Reading the interface between a minibinder and a bacterial phosphatase

The starting design is a 92-residue minibinder that lays its first strand alongside a strand of its target, the bacterial enzyme D-glycero-alpha-D-manno-heptose-1,7-bisphosphate 7-phosphatase. Its first helix rests against a target helix, and its third strand touches another. All structures and binding effects here are computed predictions, with no experimental measurements behind them.

The target sequence is: MRKAVFFDRDGVLNVDKGYLSRIEDFEWIDGAKEAVAWLTKEGYDVVVVTNQSGVARGYYTEEDVRRLHDWMCRQIEEDGGKVMAVYYCPYLEGAPVKAYDKKSDWRKPAPGMILQA

The starting binder is: RHYMIAFSGKGGKQADMRLVPKVVKILDDVMEDESLSHREVAEEFARRLANDEDFRKSGKMRIYLALAEGPDDFSEENYFLINDLVEKILSQ

Predicted starting complex, target first:
Amino acid sequence: MRKAVFFDRDGVLNVDKGYLSRIEDFEWIDGAKEAVAWLTKEGYDVVVVTNQSGVARGYYTEEDVRRLHDWMCRQIEEDGGKVMAVYYCPYLEGAPVKAYDKKSDWRKPAPGMILQA
Amino acid sequence: RHYMIAFSGKGGKQADMRLVPKVVKILDDVMEDESLSHREVAEEFARRLANDEDFRKSGKMRIYLALAEGPDDFSEENYFLINDLVEKILSQ
């Protein structure tokens, strides 16, 4: 039997500060790492899914996103948790950065996103 | 039987992550009754959350539930926004 738990990042794992991109600005929500550690110990798969429209707005890059997420996952591992995967959507309809001007189904945990995990 | 449960933020508020173990345990308890349909699982889960004082005080996270008999059986009819079910129960 497989049990999977999906977490949004902003406002769930980290305090939402608007277009968070830097490790030094990342602030953990109280209880977040502990919840992931508990779920891991109890045998659940934990996945993070997040929209990162700051990429499309030109505020930061996908490399910035991946670097922050790698650091974030390492912090979780230090507390005994394990994130199986992190999925992010860098797109925004009408985006200033043309390469990221796309409509996407990543606005909520869509069935397709859940099935991909 | 398989499930996926998702937690997201609600209206600019921070999720109360300390409640996650309780919420997950409640779902697992409901899932033990294998006679329940997928909709009945979602409704009973919502009923228990609606009657849980800690969850009612918090209410700061959106909870999505997807249920399937196997990994390829997920569909929109088995995908539930639990908060809507909770609100319906509280309005009765």

Binder residues Y3, I5 and F7 form backbone hydrogen bonds along the target from A4 to D8. On the binder's first helix, M17, V20, P21 and V24 cover a mostly hydrophobic target surface that includes F7, A35, W38 and L39, while D28 forms a salt bridge with target K3. Each candidate changes the binder and is compared with the baseline, the best design so far.

The first candidate combines A6W and P71H. Strand residue A6 only grazes target F6, and loop residue P71 has no lasting target contact. Can this pair out-bind the baseline? No, it is predicted to tie. The tryptophan lies against target F6, F7, D8, R107 and P109 and hydrogen-bonds to D8, while the histidine just brushes target R2. There is evidently room for a ring at position 6, but the pair brings no net benefit and is set aside.

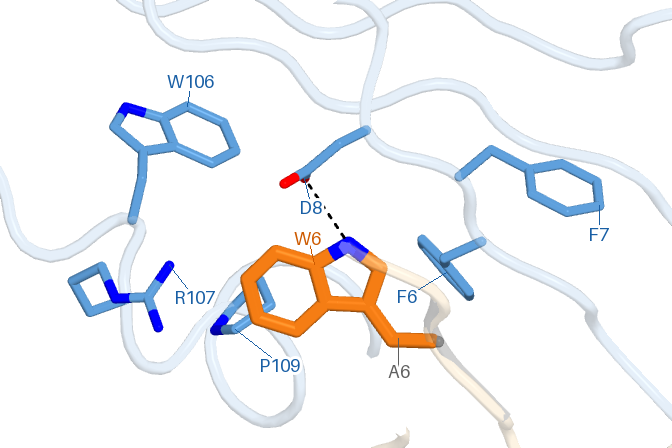
A6W near target F6, F7, D8, W106, R107 and P109, with the old side chain gray, the new one orange and target residues blue. The close-ups each come from a single predicted structure, whose polar contacts are dashed; the text counts only contacts that most of the models share.

R18Q alters a first-helix arginine that skims target D30 and G31. Does it weaken binding? No, predicted binding looks unaffected. Glutamine makes the same glancing contact, so the baseline stands.

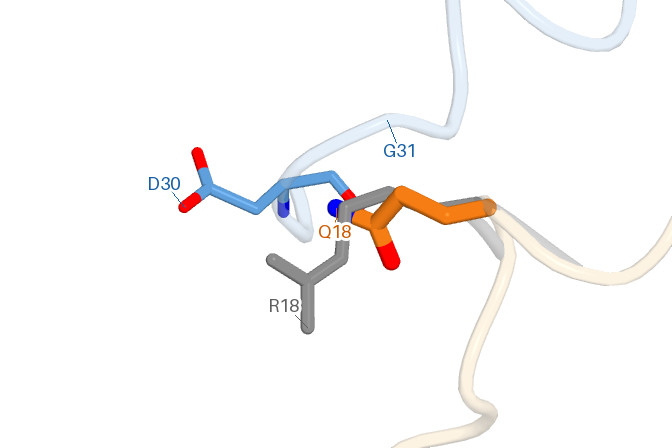
R18Q beside target D30 and G31.

G9R comes together with V86I. G9, on the first strand, is only faintly in touch with target D8 and V12, and V86, in the fourth helix, has no regular target partner. Is there any binding penalty? None; the prediction is a bonus, and both substitutions enter the baseline. The arginine forms a salt bridge with target D16, binder H2 picks up target M1, and I86 still makes no stable contact. Charge pairing is a tempting explanation, but this candidate cannot separate the two changes.

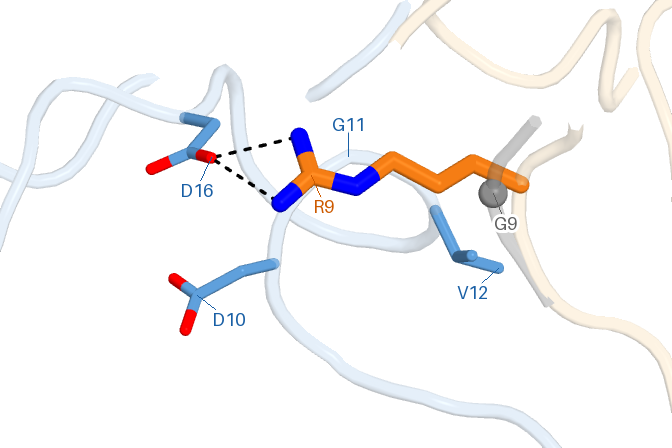
G9R with target D10, G11, V12 and D16.

E77D shortens an acidic loop residue that has no persistent target contact. Does it improve binding? No, the modelled binding is neither better nor worse. Aspartate finds no partner either, and the baseline keeps E77.

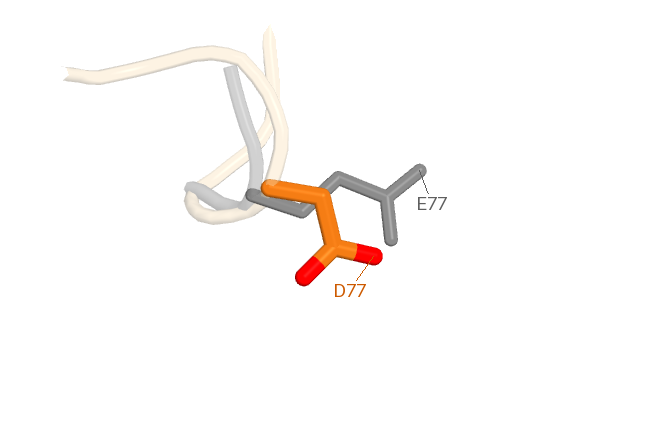
E77D, with no target residue close enough to draw.

Q14Y replaces a loop glutamine that leans on target I29. What happens to complex formation? It is predicted to be unaffected. Tyrosine adds target G11, V15 and D16 and hydrogen-bonds to the D16 backbone, but binder R9 stops packing against D16. One contact may simply be traded for another, and Q14 stays.

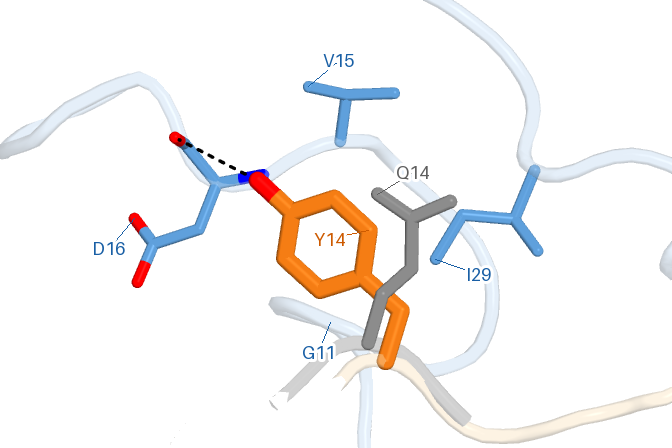
Q14Y among target G11, V15, D16 and I29.

R18K and K25E both fall on the first helix, where R18 brushes target D30 and G31 and K25 rests on target W38. Is this a gain, a loss or neutral? In the prediction, it is neutral. K18 makes a salt bridge with D30, and E25 still rests on W38, presumably using the carbon stretch it shares with lysine. Neither is kept.

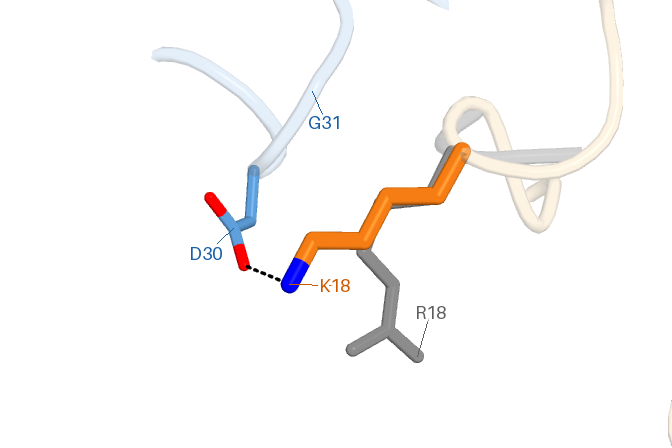
R18K next to target D30 and G31.

F7A trims a strand phenylalanine that sits against target V5 and F7 and forms backbone hydrogen bonds with target F6 and D8. Can this candidate out-bind the baseline? No, it is predicted to fall short. Alanine preserves the hydrogen bonds and still touches target F7, but loses V5. The ring probably supplies hydrophobic burial that strand pairing cannot replace, so the phenylalanine stays.

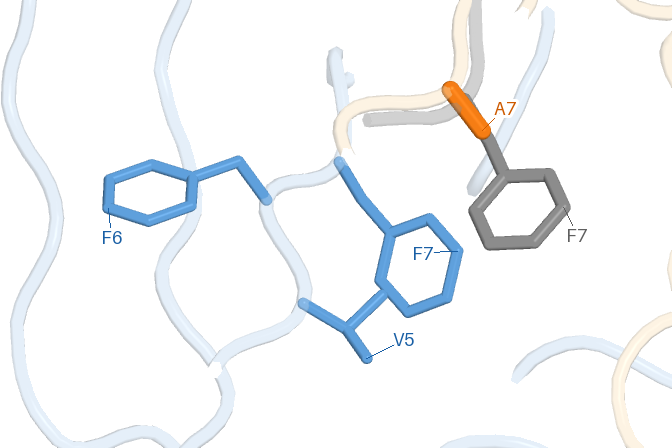
F7A opposite target V5, F6 and F7.

Y79I changes a third-strand tyrosine lying on target P111. Does it weaken binding? No, computed binding looks much the same. Isoleucine keeps P111 and also reaches target L115, which suggests that either an aromatic or a branched hydrophobic side chain can serve here. The baseline is unchanged.

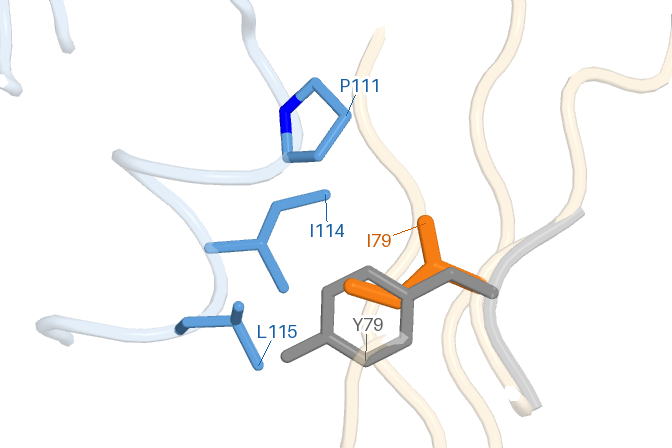
Y79I near target P111, I114 and L115.

M4R replaces a first-strand methionine that packs against target F6. Does it carry a binding penalty? No, it brings a predicted bonus and becomes the baseline. Arginine lies along target F6 and I114 and hydrogen-bonds to the backbone of I114, L115 and A117, where a helix ends at the tip of the modelled target chain. Its carbon stem likely stands in for methionine, while its charged head suits the free carbonyl oxygens at a helix end. Other contacts shift too, with binder A6 gaining target I114 and binder V24 losing target W38.

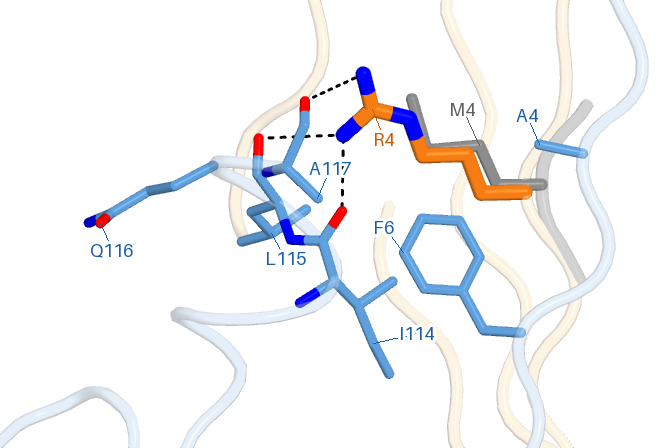
M4R with target A4, F6, I114, L115, Q116 and A117.

The next candidate pairs I5V with K13Q. Strand residue I5 hydrogen-bonds through its backbone to target A4 and F6 and touches V5, while loop residue K13 hardly reaches target G11. Is the pair an improvement? No, binding is expected to be neither better nor worse. Both replacements repeat the old contacts, as befits valine, another beta-branched residue at home in strands. Neither goes forward.

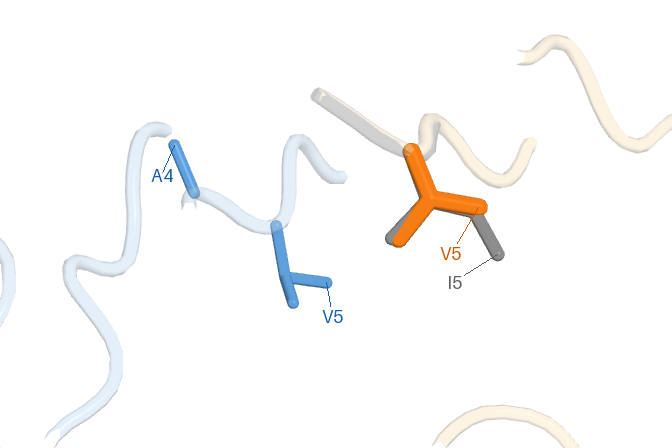
I5V alongside target A4 and V5.

R18H acts on an arginine that, in the current baseline, forms a salt bridge with target D30. How does complex formation respond? It is predicted to be unchanged. Histidine has no consistent target contact, although binder Y79 and F80 gain contacts with target L115 and P111, respectively. Together with the glutamine and lysine results, this suggests that the D30 bridge is worth little. R18 remains.

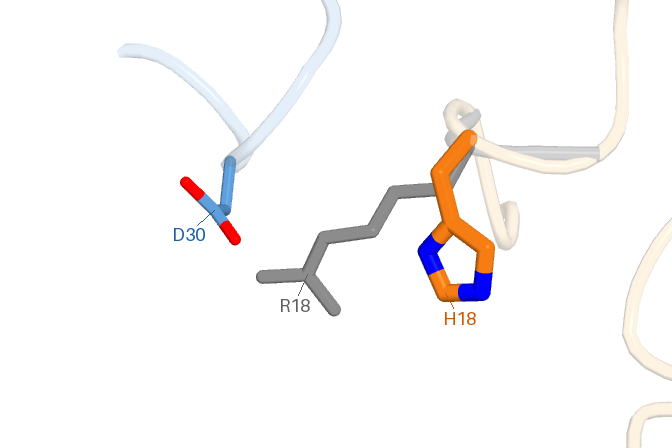
R18H near target D30.

H2F and R9G change opposite ends of the first strand. H2 touches target M1 and R2 and hydrogen-bonds to the R2 backbone, while R9 touches target G11 and holds the D16 salt bridge. Do they add up to a gain, a loss or no change? The computed result is no change. Phenylalanine keeps the packing without the hydrogen bond, and glycine gives up the bridge. Either phenylalanine compensates or the bridge matters less than it first seemed. The baseline retains H2 and R9.

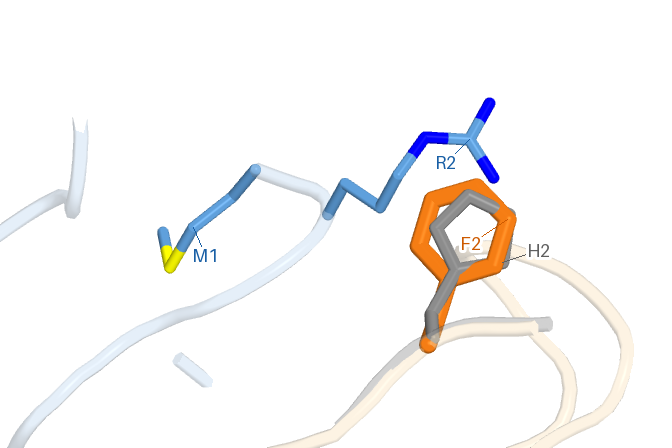
H2F beside target M1 and R2.

A6Y enlarges a strand alanine that now touches target I114. Can this candidate out-bind the baseline? Yes, it is predicted to, and it becomes the new baseline. Tyrosine nestles among target F6, F7, D8, V49, K108 and I114 and hydrogen-bonds to K108. Size alone is an unconvincing explanation, since tryptophan also made broad contact. Tyrosine's reach to V49 and K108 may be the difference, although tryptophan was tried alongside P71H and on an earlier baseline.

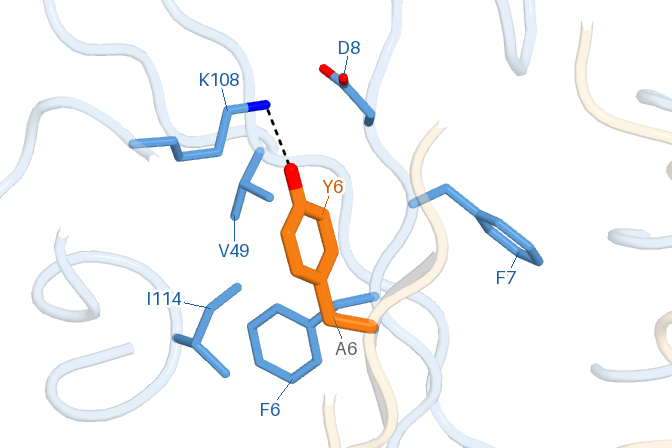
A6Y surrounded by target F6, F7, D8, V49, K108 and I114.

R1E reverses the charge of the binder's first residue, which makes a backbone hydrogen bond to target R2. Does it weaken binding? No, the model shows essentially no effect. Glutamate keeps the bond, as expected of a contact that needs no particular side chain, and R1 stays.

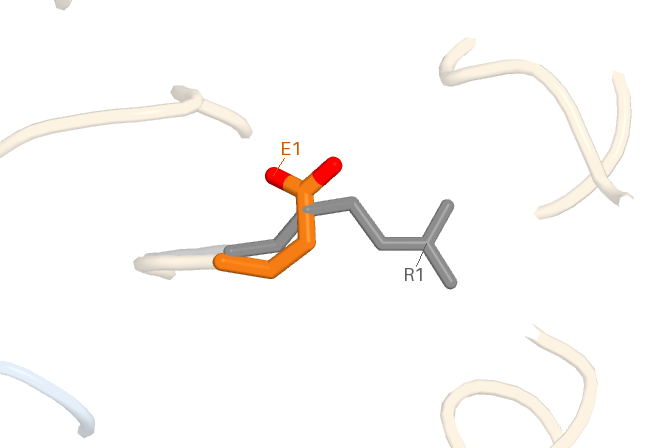
R1E, with no target residue near enough to show.

P21V replaces a first-helix proline set against target W38. Is there any binding penalty? None is predicted, and no bonus either. Valine covers W38 too, probably offering a similar small nonpolar surface, while neighboring V20 shifts from target L39 to A35. The baseline keeps its proline.

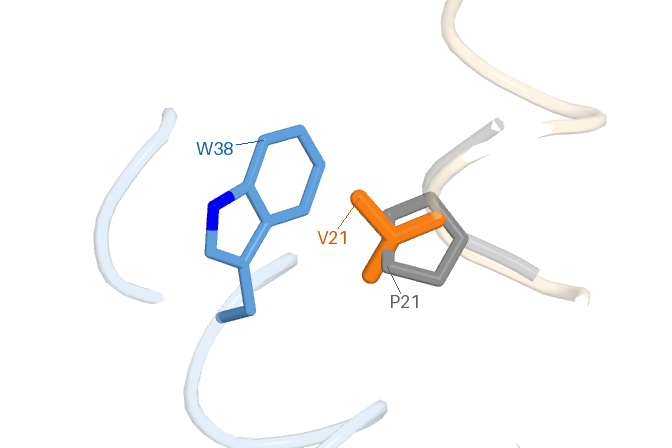
P21V against target W38.

H2W enlarges the strand histidine that rests on target R2. Is it an improvement? No, predicted binding is neither better nor worse. Tryptophan adds target M1, but binder V20 and D28 lose their packing on target L39 and K3, respectively. A larger ring at this edge seems to buy little, and it is not adopted.

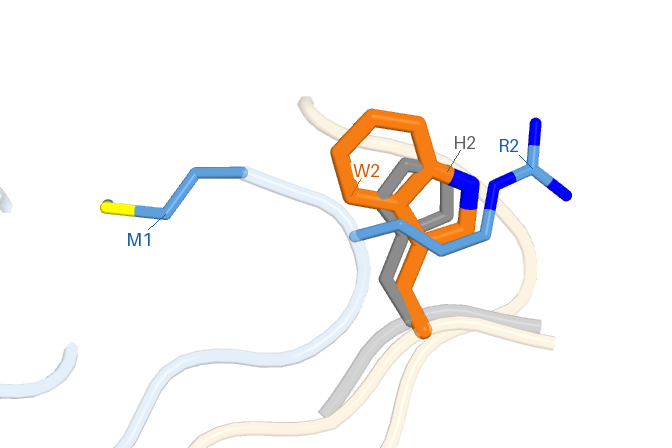
H2W next to target M1 and R2.

The best design overall is the A6Y candidate, which also carries M4R, G9R and V86I. It is predicted to bind far better than the starting design, and its interface is modelled with confidence.

Its sequence is: RHYRIYFSRKGGKQADMRLVPKVVKILDDVMEDESLSHREVAEEFARRLANDEDFRKSGKMRIYLALAEGPDDFSEENYFLINDLIEKILSQ

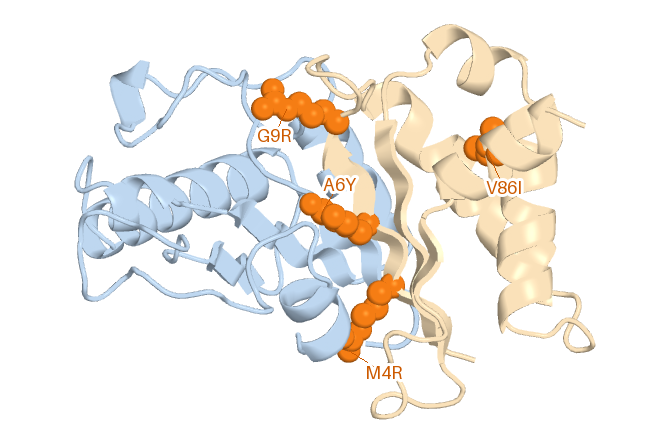
The whole final complex, with the target pale blue, the binder pale orange and side chains that differ from the start as orange spheres.

For this target, the predictions favor a binder strand paired with target R2 through D8, with side chains suited to each face. On one face, they favor arginine at binder position 4, reaching the backbone around target I114 to A117, and tyrosine at 6, fitting near target V49 and hydrogen-bonding to K108. On the other, they favor phenylalanine at 7, against target V5 and F7. Arginine at 9 complements target D16, though its own contribution is unresolved.

Around that strand, the modelled interface uses nonpolar residues at binder positions 17, 20, 21 and 24, aspartate at 28 for target K3 and Y44, and a hydrophobic side chain at 79 for target P111. Of these, only 21 and 79 were varied. The predictions argue against shrinking position 7 to alanine, and give little reason to chase extra contacts at positions 2, 14 or 18.